# Point mutations in a minibinder against carbon monoxide dehydrogenase

The starting design is a 68-residue minibinder that rests mainly on its second and third helices against carbon monoxide dehydrogenase from Bacillales. All structures and binding outcomes here are computer predictions, not measurements.

Target sequence, possibly a single domain: MKKRFLIVLLLTGALINISINETVNAQSSDSPQPLEEFFPKIGYKTVESALKDFEQHYKKELKLPLRVPPISFTHRFGRFNNLDGDMNDTFELTMISDQFPQNHFKIDVRPVQHKIPFKKYISKVLKLKNGSDAAYINNPRFGFNMLVFERDGWQYMFGVDRDVSDKVTSEVLIEIANSIDYTNESIS

Starting design: MTKKEILEALENAKPKSPEELLEFKDEMTREALKYADEDEDLMMDFLDWPHLAPILFYLNGAIVKIRR

Predicted structure:
Amino acid sequence: MKKRFLIVLLLTGALINISINETVNAQSSDSPQPLEEFFPKIGYKTVESALKDFEQHYKKELKLPLRVPPISFTHRFGRFNNLDGDMNDTFELTMISDQFPQNHFKIDVRPVQHKIPFKKYISKVLKLKNGSDAAYINNPRFGFNMLVFERDGWQYMFGVDRDVSDKVTSEVLIEIANSIDYTNESIS
Amino acid sequence: MTKKEILEALENAKPKSPEELLEFKDEMTREALKYADEDEDLMMDFLDWPHLAPILFYLNGAIVKIRR
């Protein structure tokens, strides 16, 4: 049975009382687990360790941006997503805040041979410093804004929570994307 | 899907463990990939989970931080 019906059918729930009732019930529950305990428990690990797994899987280097969005984060995690054990396996980086839930930045990477062909929701196309195109997705149907581009045989997807789009604009995402190739010698 | 719709879906599904949420996230990504060339609306709806799943995991034992 396809699970898309599970998601679509759940849209009909009782929206009005969720926020009020959860506030009351959450006070009777224990405090939430610290994110540094919760995310490793479910299978996340360090960005460096996830990057190593991804690079070993593909036998190819993945370069990450040297810049991050100009908003506050408290935690970052990595994951090598084993979706099919082959070319659909991806690298994931997530940066989050336990103080500001809207402060969420995500990088997903997959080989360009298995790229996701975004078309319908592209709101504009921007240029990277190297002259190639980056597609920006900004649509109120979704809870995130996204920059999609290709470099070095990889498709990169940068996602931010829509609620921070006033601070993390498409221009900011382009600056982050441009930092991937900004001197592979940033330490020298 | 909006963050409200995702939160409602999570509450109605009542996941039994955090590991089930991550497995469900991966399954939604697999479903998104099936529709990538054929139905971009379904693809994007399934793909939304991987972006918001870390925040949704927090909801199960938490103060309602992501409703602001």

Binder helix 2 runs from target F38 and I42 past target R79 to the loop carrying target L83 and N88. Helix 3 sets M44 among target F118, Y121, I137, F142 and F144, while D41 and D45 form salt bridges with target K120 and R141, respectively.

Each variant adds one mutation to the best design so far and is compared with it. Residues not marked as the target's belong to the binder.

## Variant 1: R30E

R30, on helix 2, lies against target L83. With glutamate here, predicted affinity decreases, and the starting design is retained. The binder shifts, and E30 hydrogen-bonds to the backbone of target D86, M87 and N88. Those bonds are probably outweighed by repulsion from target D86 and by both position 30 and T29 leaving target L83.

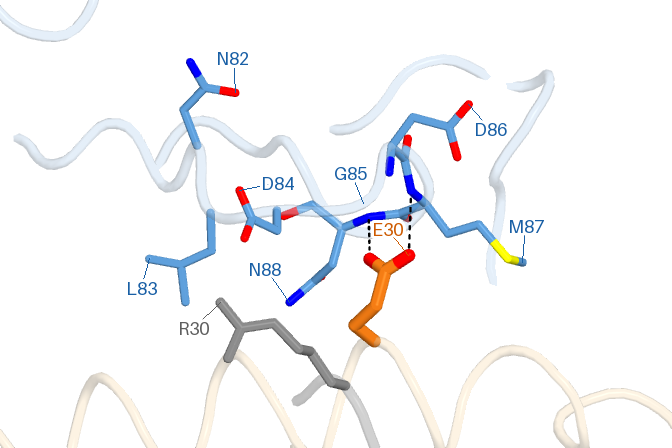
R30E beside target L83, D86, M87 and N88, with the old side chain gray, the new one orange and target residues blue. These views use one predicted model apiece and draw its polar contacts as dashes; the text goes by what most predictions agree on, which may be fewer bonds.

## Variant 2: E27L

E27, also on helix 2, has no persistent contact with the target. The leucine variant is predicted to bind more weakly and is set aside. L27 finds no partner either, and although the pose moves, the contacts do not explain the loss.

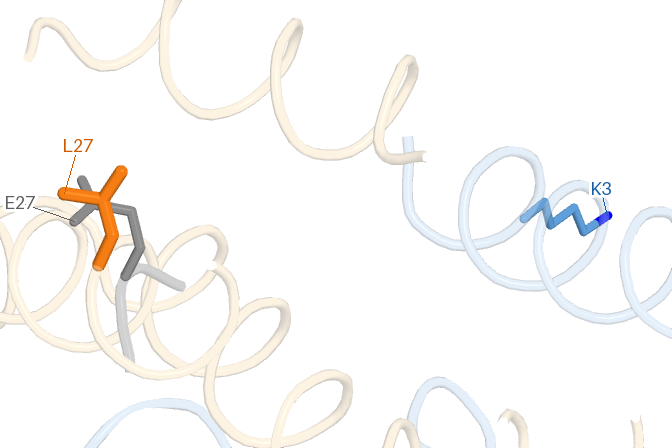
E27L, shown with target K3.

## Variant 3: H51F

H51, on helix 3, touches target K106. Phenylalanine increases predicted affinity, making this the best design so far. In an altered pose, F51 contacts target H104, K106, F144, G159, V160 and D161. The larger, nonpolar ring likely fills this largely strand-built surface better than histidine does. Elsewhere, R30 gains a salt bridge to target D84, A36 meets target M87, and Y58 reaches target F38.

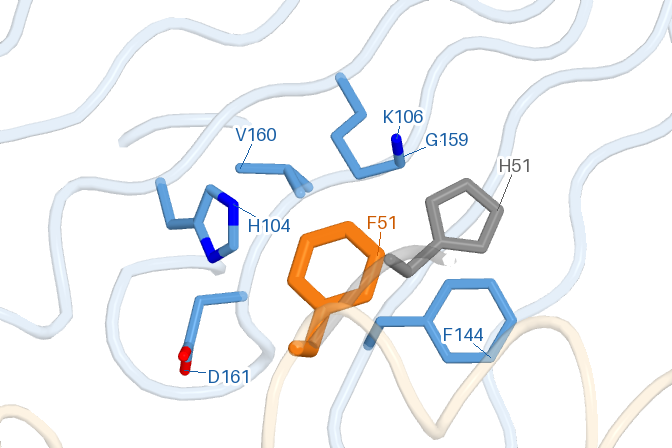
H51F among target H104, K106, F144 and G159 to D161, with the old binder overlaid on the new pose.

## Variant 4: R30E

In the H51F design, R30 both touches target L83 and pairs with target D84. Reversing its charge sharply decreases predicted affinity, so arginine stays. E30 contacts only target N88, and the displaced binder loses the contact between A36 and target M87. With a salt bridge now at stake, the mutation plausibly costs more than it did before.

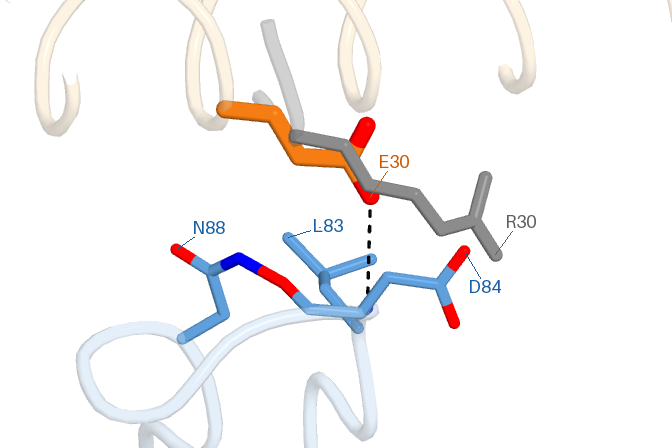
R30E with target L83, D84 and N88.

## Variant 5: K25W

K25, on helix 2, sits near the like charge of target R79. With tryptophan in its place, the binder is predicted to bind far more weakly, and the mutation is dropped. No reliable pose emerges, so new contacts cannot be assigned. The bulky ring may simply not fit here.

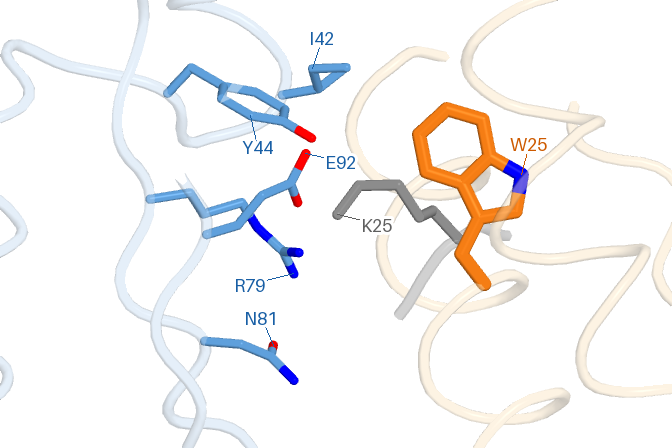
K25W near target I42, Y44, R79, N81 and E92.

## Variant 6: L47Y

L47, on helix 3, nestles against target F118, F144, M146 and M157. Tyrosine leaves predicted affinity about the same and is not adopted. Y47 keeps only target F144 and M157, but the pose adjusts to bring P54 onto target I42 and F57 onto target F38. These gains may offset the poorer local packing.

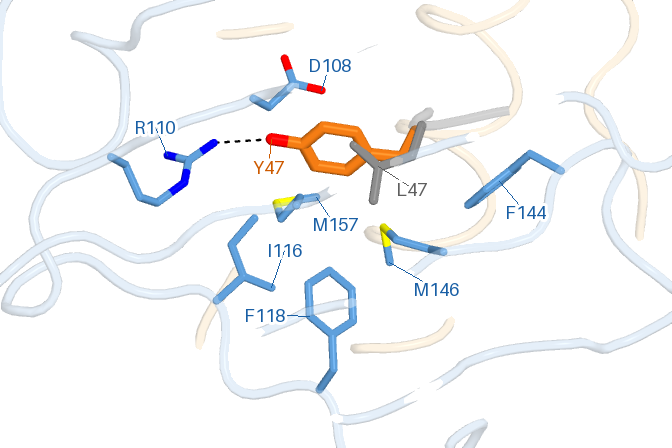
L47Y beside target F118, F144, M146 and M157.

## Variant 7: R68E

In the H51F design, the C-terminal R68 hydrogen-bonds to the backbone of target G143 and forms a salt bridge with target D161. Predicted affinity decreases greatly with glutamate, and R68 is kept. E68 makes no lasting contact, probably because it can no longer pair with the aspartate. M1 and K3 take over those partners in a shifted pose, but helix 2 loses contacts with target G43 and L83.

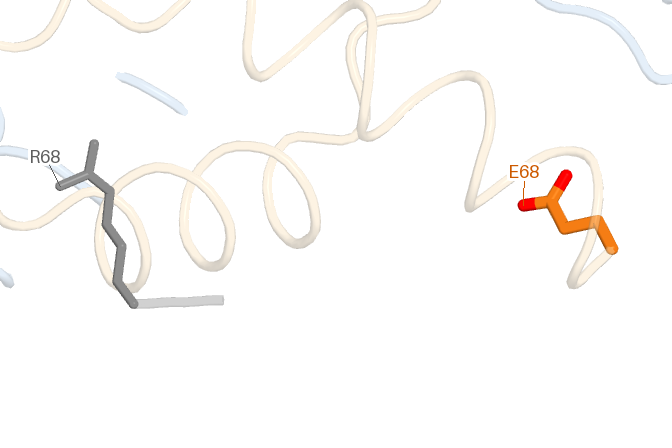
R68E, with the old binder overlaid on the new pose and no target residue near enough to draw.

## Variant 8: V64L

V64, in the C-terminal loop, only grazes target P101. Lengthening it to leucine decreases predicted affinity, so the H51F design stands. L64 has no steady partner, and both M44 and L47 come away from target F144. That lost packing may account for the result, though why a loop mutation moves the binder is unclear.

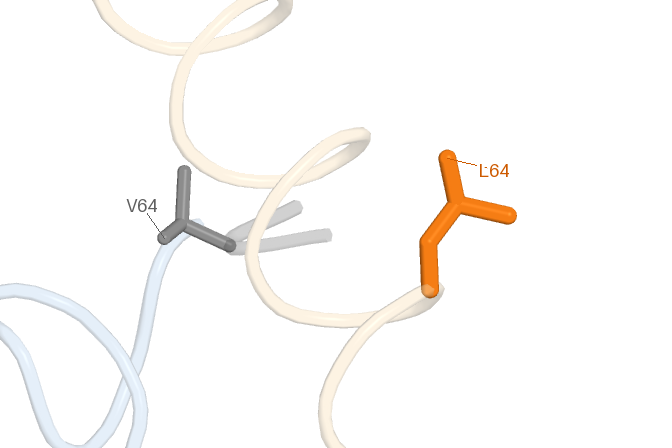
V64L, with the old binder overlaid on the new pose and no target residue in range.

## Variant 9: Y58F

Y58, late in helix 3, rests on target F38. Without its hydroxyl, the binder is predicted to bind more weakly, and the mutation is discarded. F58 touches target L35 instead, while helix 2 gives up contacts with target I42, G43 and L83. A polar tip at this position may help hold the binder in register.

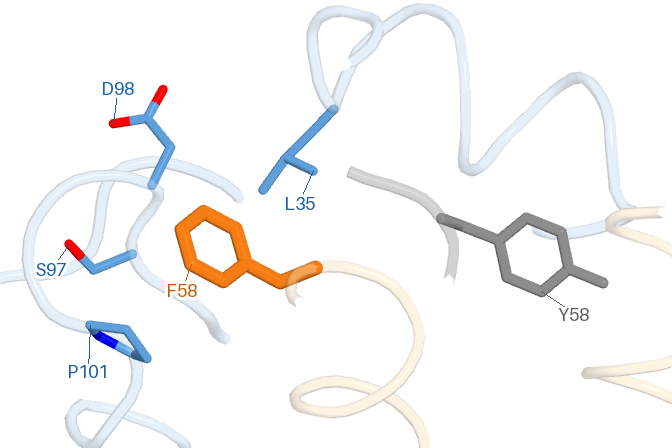
Y58F near target L35, S97, D98 and P101, with the old binder overlaid on the new pose.

## Variant 10: Y58R

The same tyrosine, lying against target F38, now becomes arginine. This variant is predicted to bind more tightly and becomes the best design so far, carrying H51F and Y58R. R58 stretches along target P32, L35 and F38 and hydrogen-bonds to the backbone of target Q33. Arginine likely suits the site by combining a long aliphatic stem with a hydrogen-donating tip. The accompanying shift also brings P54, I55 and F57 against target I42, H104 and F38, respectively.

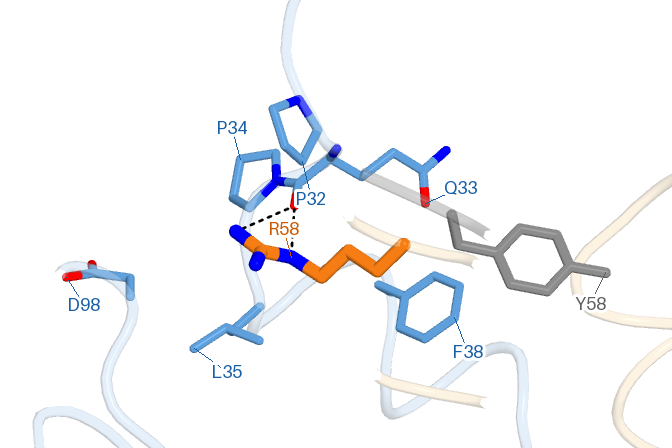
Y58R alongside target P32, Q33, L35 and F38.

## Variant 11: L22E

L22, on helix 2, makes a hydrophobic contact with target I42. A large decrease in predicted affinity follows its replacement with glutamate, so leucine remains. E22 still touches target I42, but a carboxylate is presumably a poor partner for that nonpolar side chain. As the binder moves, L33 and A36 both lose target M87.

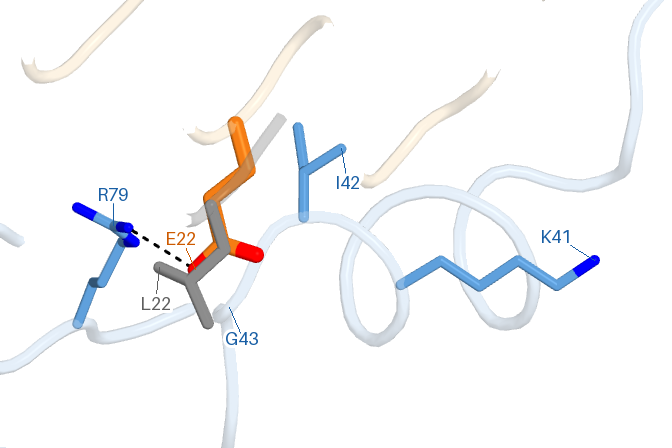
L22E with target K41, I42, G43 and R79.

## Variant 12: D45E

D45, on helix 3, forms a salt bridge with target R141. Predicted affinity is essentially unchanged by glutamate, and the mutation is not carried forward. E45 preserves the bridge and also touches target F142, while D41 loses its packing against target K120. Either acid seems able to serve here.

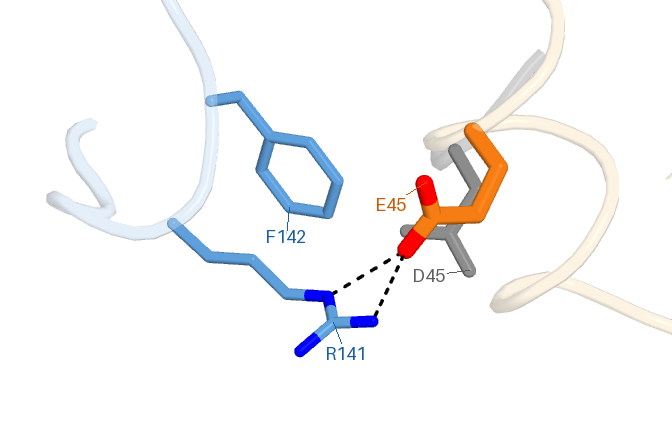
D45E next to target R141 and F142.

## Variant 13: R30E

In the H51F/Y58R design, R30 still contacts target L83 and pairs with target D84. The glutamate variant is predicted to bind much more weakly and is not kept. E30 again touches only target N88, and the shift costs E40 its hydrogen bond to the backbone of target Y121. The result across three backgrounds suggests that this acidic target loop disfavors a negative charge at position 30.

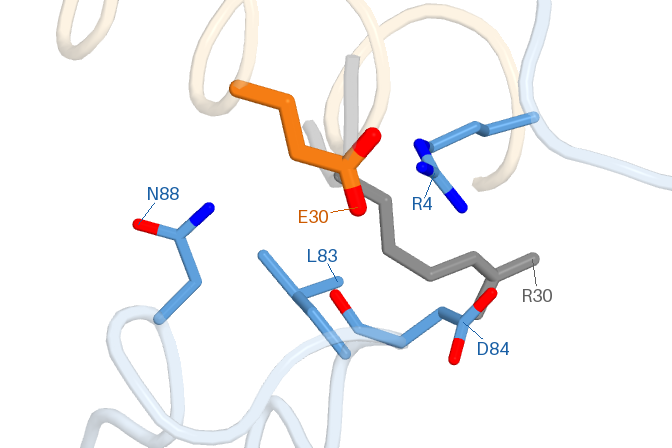
R30E with target R4, L83, D84 and N88.

## Variant 14: D26L

D26, on helix 2, bridges to target R79 and lies against target L83. Leucine decreases predicted affinity steeply, so the aspartate stays. L26 merely brushes both residues, and P54 and I55 lose their partners as the pose changes. The likely cause is a lost salt bridge with little hydrophobic packing in return.

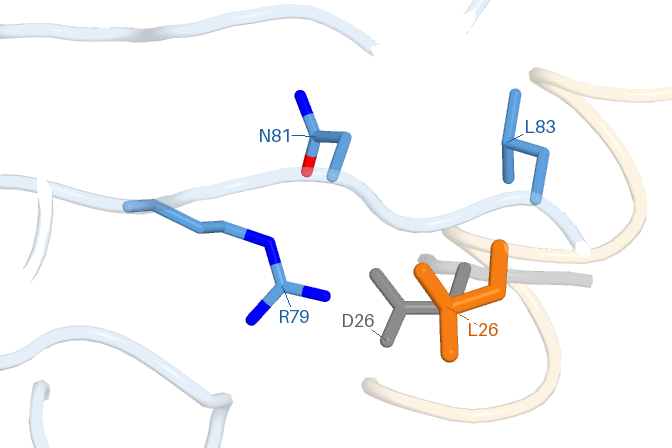
D26L facing target R79, N81 and L83.

## Variant 15: V64Q

In the best design so far, loop residue V64 has no stable target contact. With glutamine, the binder is predicted to bind far more weakly, and valine is retained. Q64 also stays clear of the target, yet the binder moves, separating M44 from target I137 and I55 from target H104. As with V64L, local contacts offer no explanation; valine may influence the loop's shape.

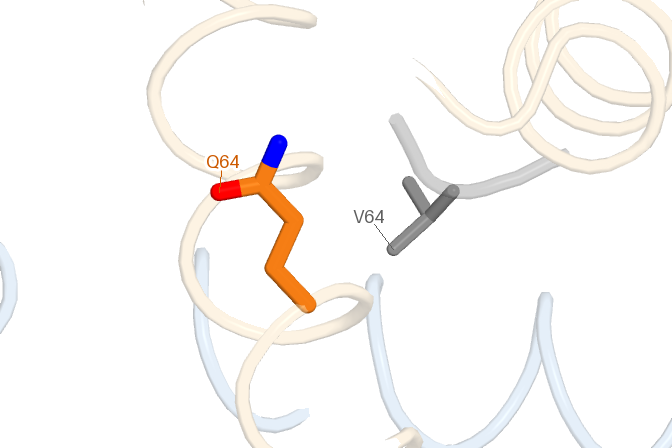
V64Q, with the old binder overlaid on the new pose and no target residue close enough to show.

## Variant 16: K25M

K25 remains close to the positive charge of target R79. Methionine makes little difference to predicted affinity and is not taken up. M25 removes the like-charge pairing but gains no steady contact. The repulsion therefore seems minor, and the K25W result more likely reflects bulk than lost charge.

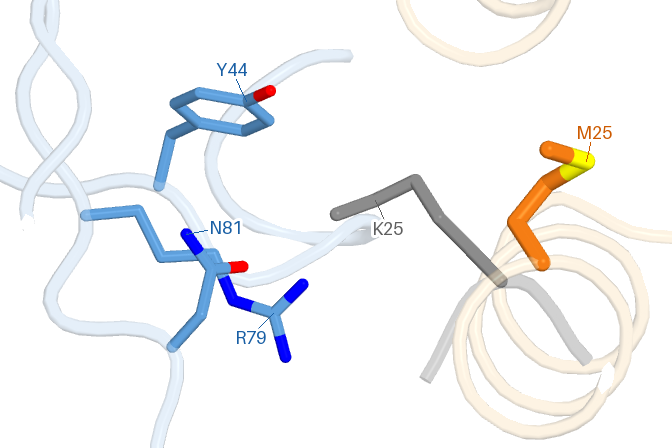
K25M near target Y44, R79 and N81.

## Variant 17: R30W

R30, which touches target L83 and pairs with target D84, is replaced by tryptophan. Predicted affinity decreases substantially, leaving the best design so far unchanged. W30 settles on target M87 and N88, while T29 loses target L83 and L33 loses target M87. Since a neutral ring also fares poorly, arginine's own contacts probably matter, beyond simply avoiding an acid.

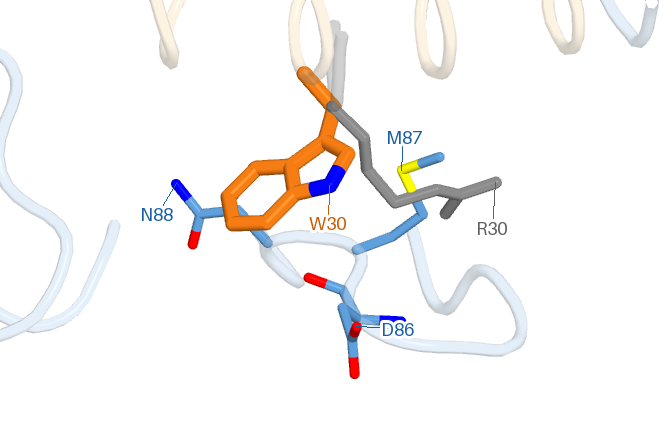
R30W beside target D86, M87 and N88, with the old binder overlaid on the new pose.

## Variant 18: A13V

A13 lies in the loop before helix 2 and has no regular contact with the target. Predicted affinity holds about level with valine, and the mutation is left out. V13 likewise touches nothing consistently, as fits a position outside the interface. A new salt bridge between K25 and target E92 brings no evident benefit.

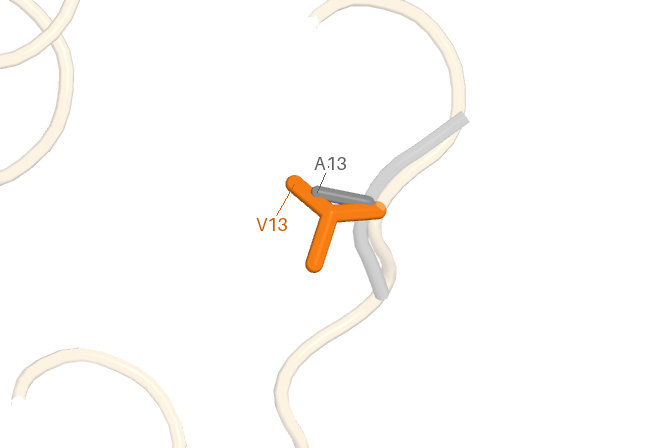
A13V, with no target residue near enough to draw.

## The final design and what the predictions favor

The best design overall carries H51F and Y58R. It is predicted to bind far more tightly than the starting design, with a confidently modelled interface.

Final design: MTKKEILEALENAKPKSPEELLEFKDEMTREALKYADEDEDLMMDFLDWPFLAPILFRLNGAIVKIRR

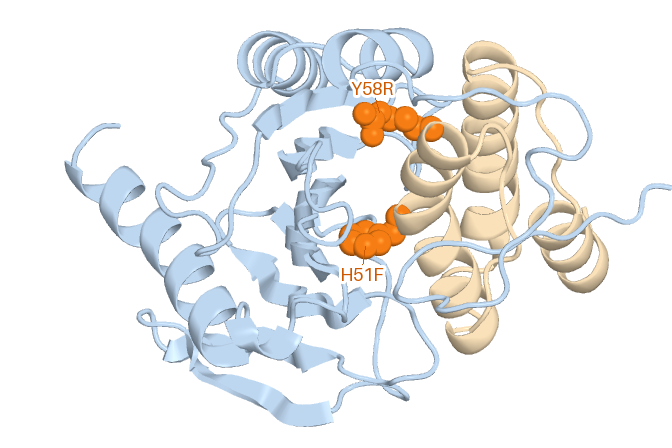
The final complex, with the target pale blue, the binder pale orange and the mutated side chains F51 and R58 as orange spheres.

On helix 3, the predictions favor a nonpolar aromatic ring at position 51, against target H104, K106 and F144. At position 58 they favor a long side chain with a polar tip, able to lie along target L35 and F38 and bond to the backbone of target Q33. Position 47 accepts leucine or tyrosine, and position 45 accepts either acid opposite target R141. E40, D41 and M44 make extensive contacts around target F118 to Y121, but their importance is untested.

On helix 2, the predictions favor a hydrophobic residue at 22 against target I42, an acid at 26 for target R79, and arginine at 30 for target L83 and D84. They disfavor glutamate at 22 or 30, tryptophan at 25 or 30, leucine at 26, and phenylalanine at 58. They also favor retaining E27, V64 and R68: the replacements tried there decrease predicted affinity, even though none of the three contacts the target steadily in the final design.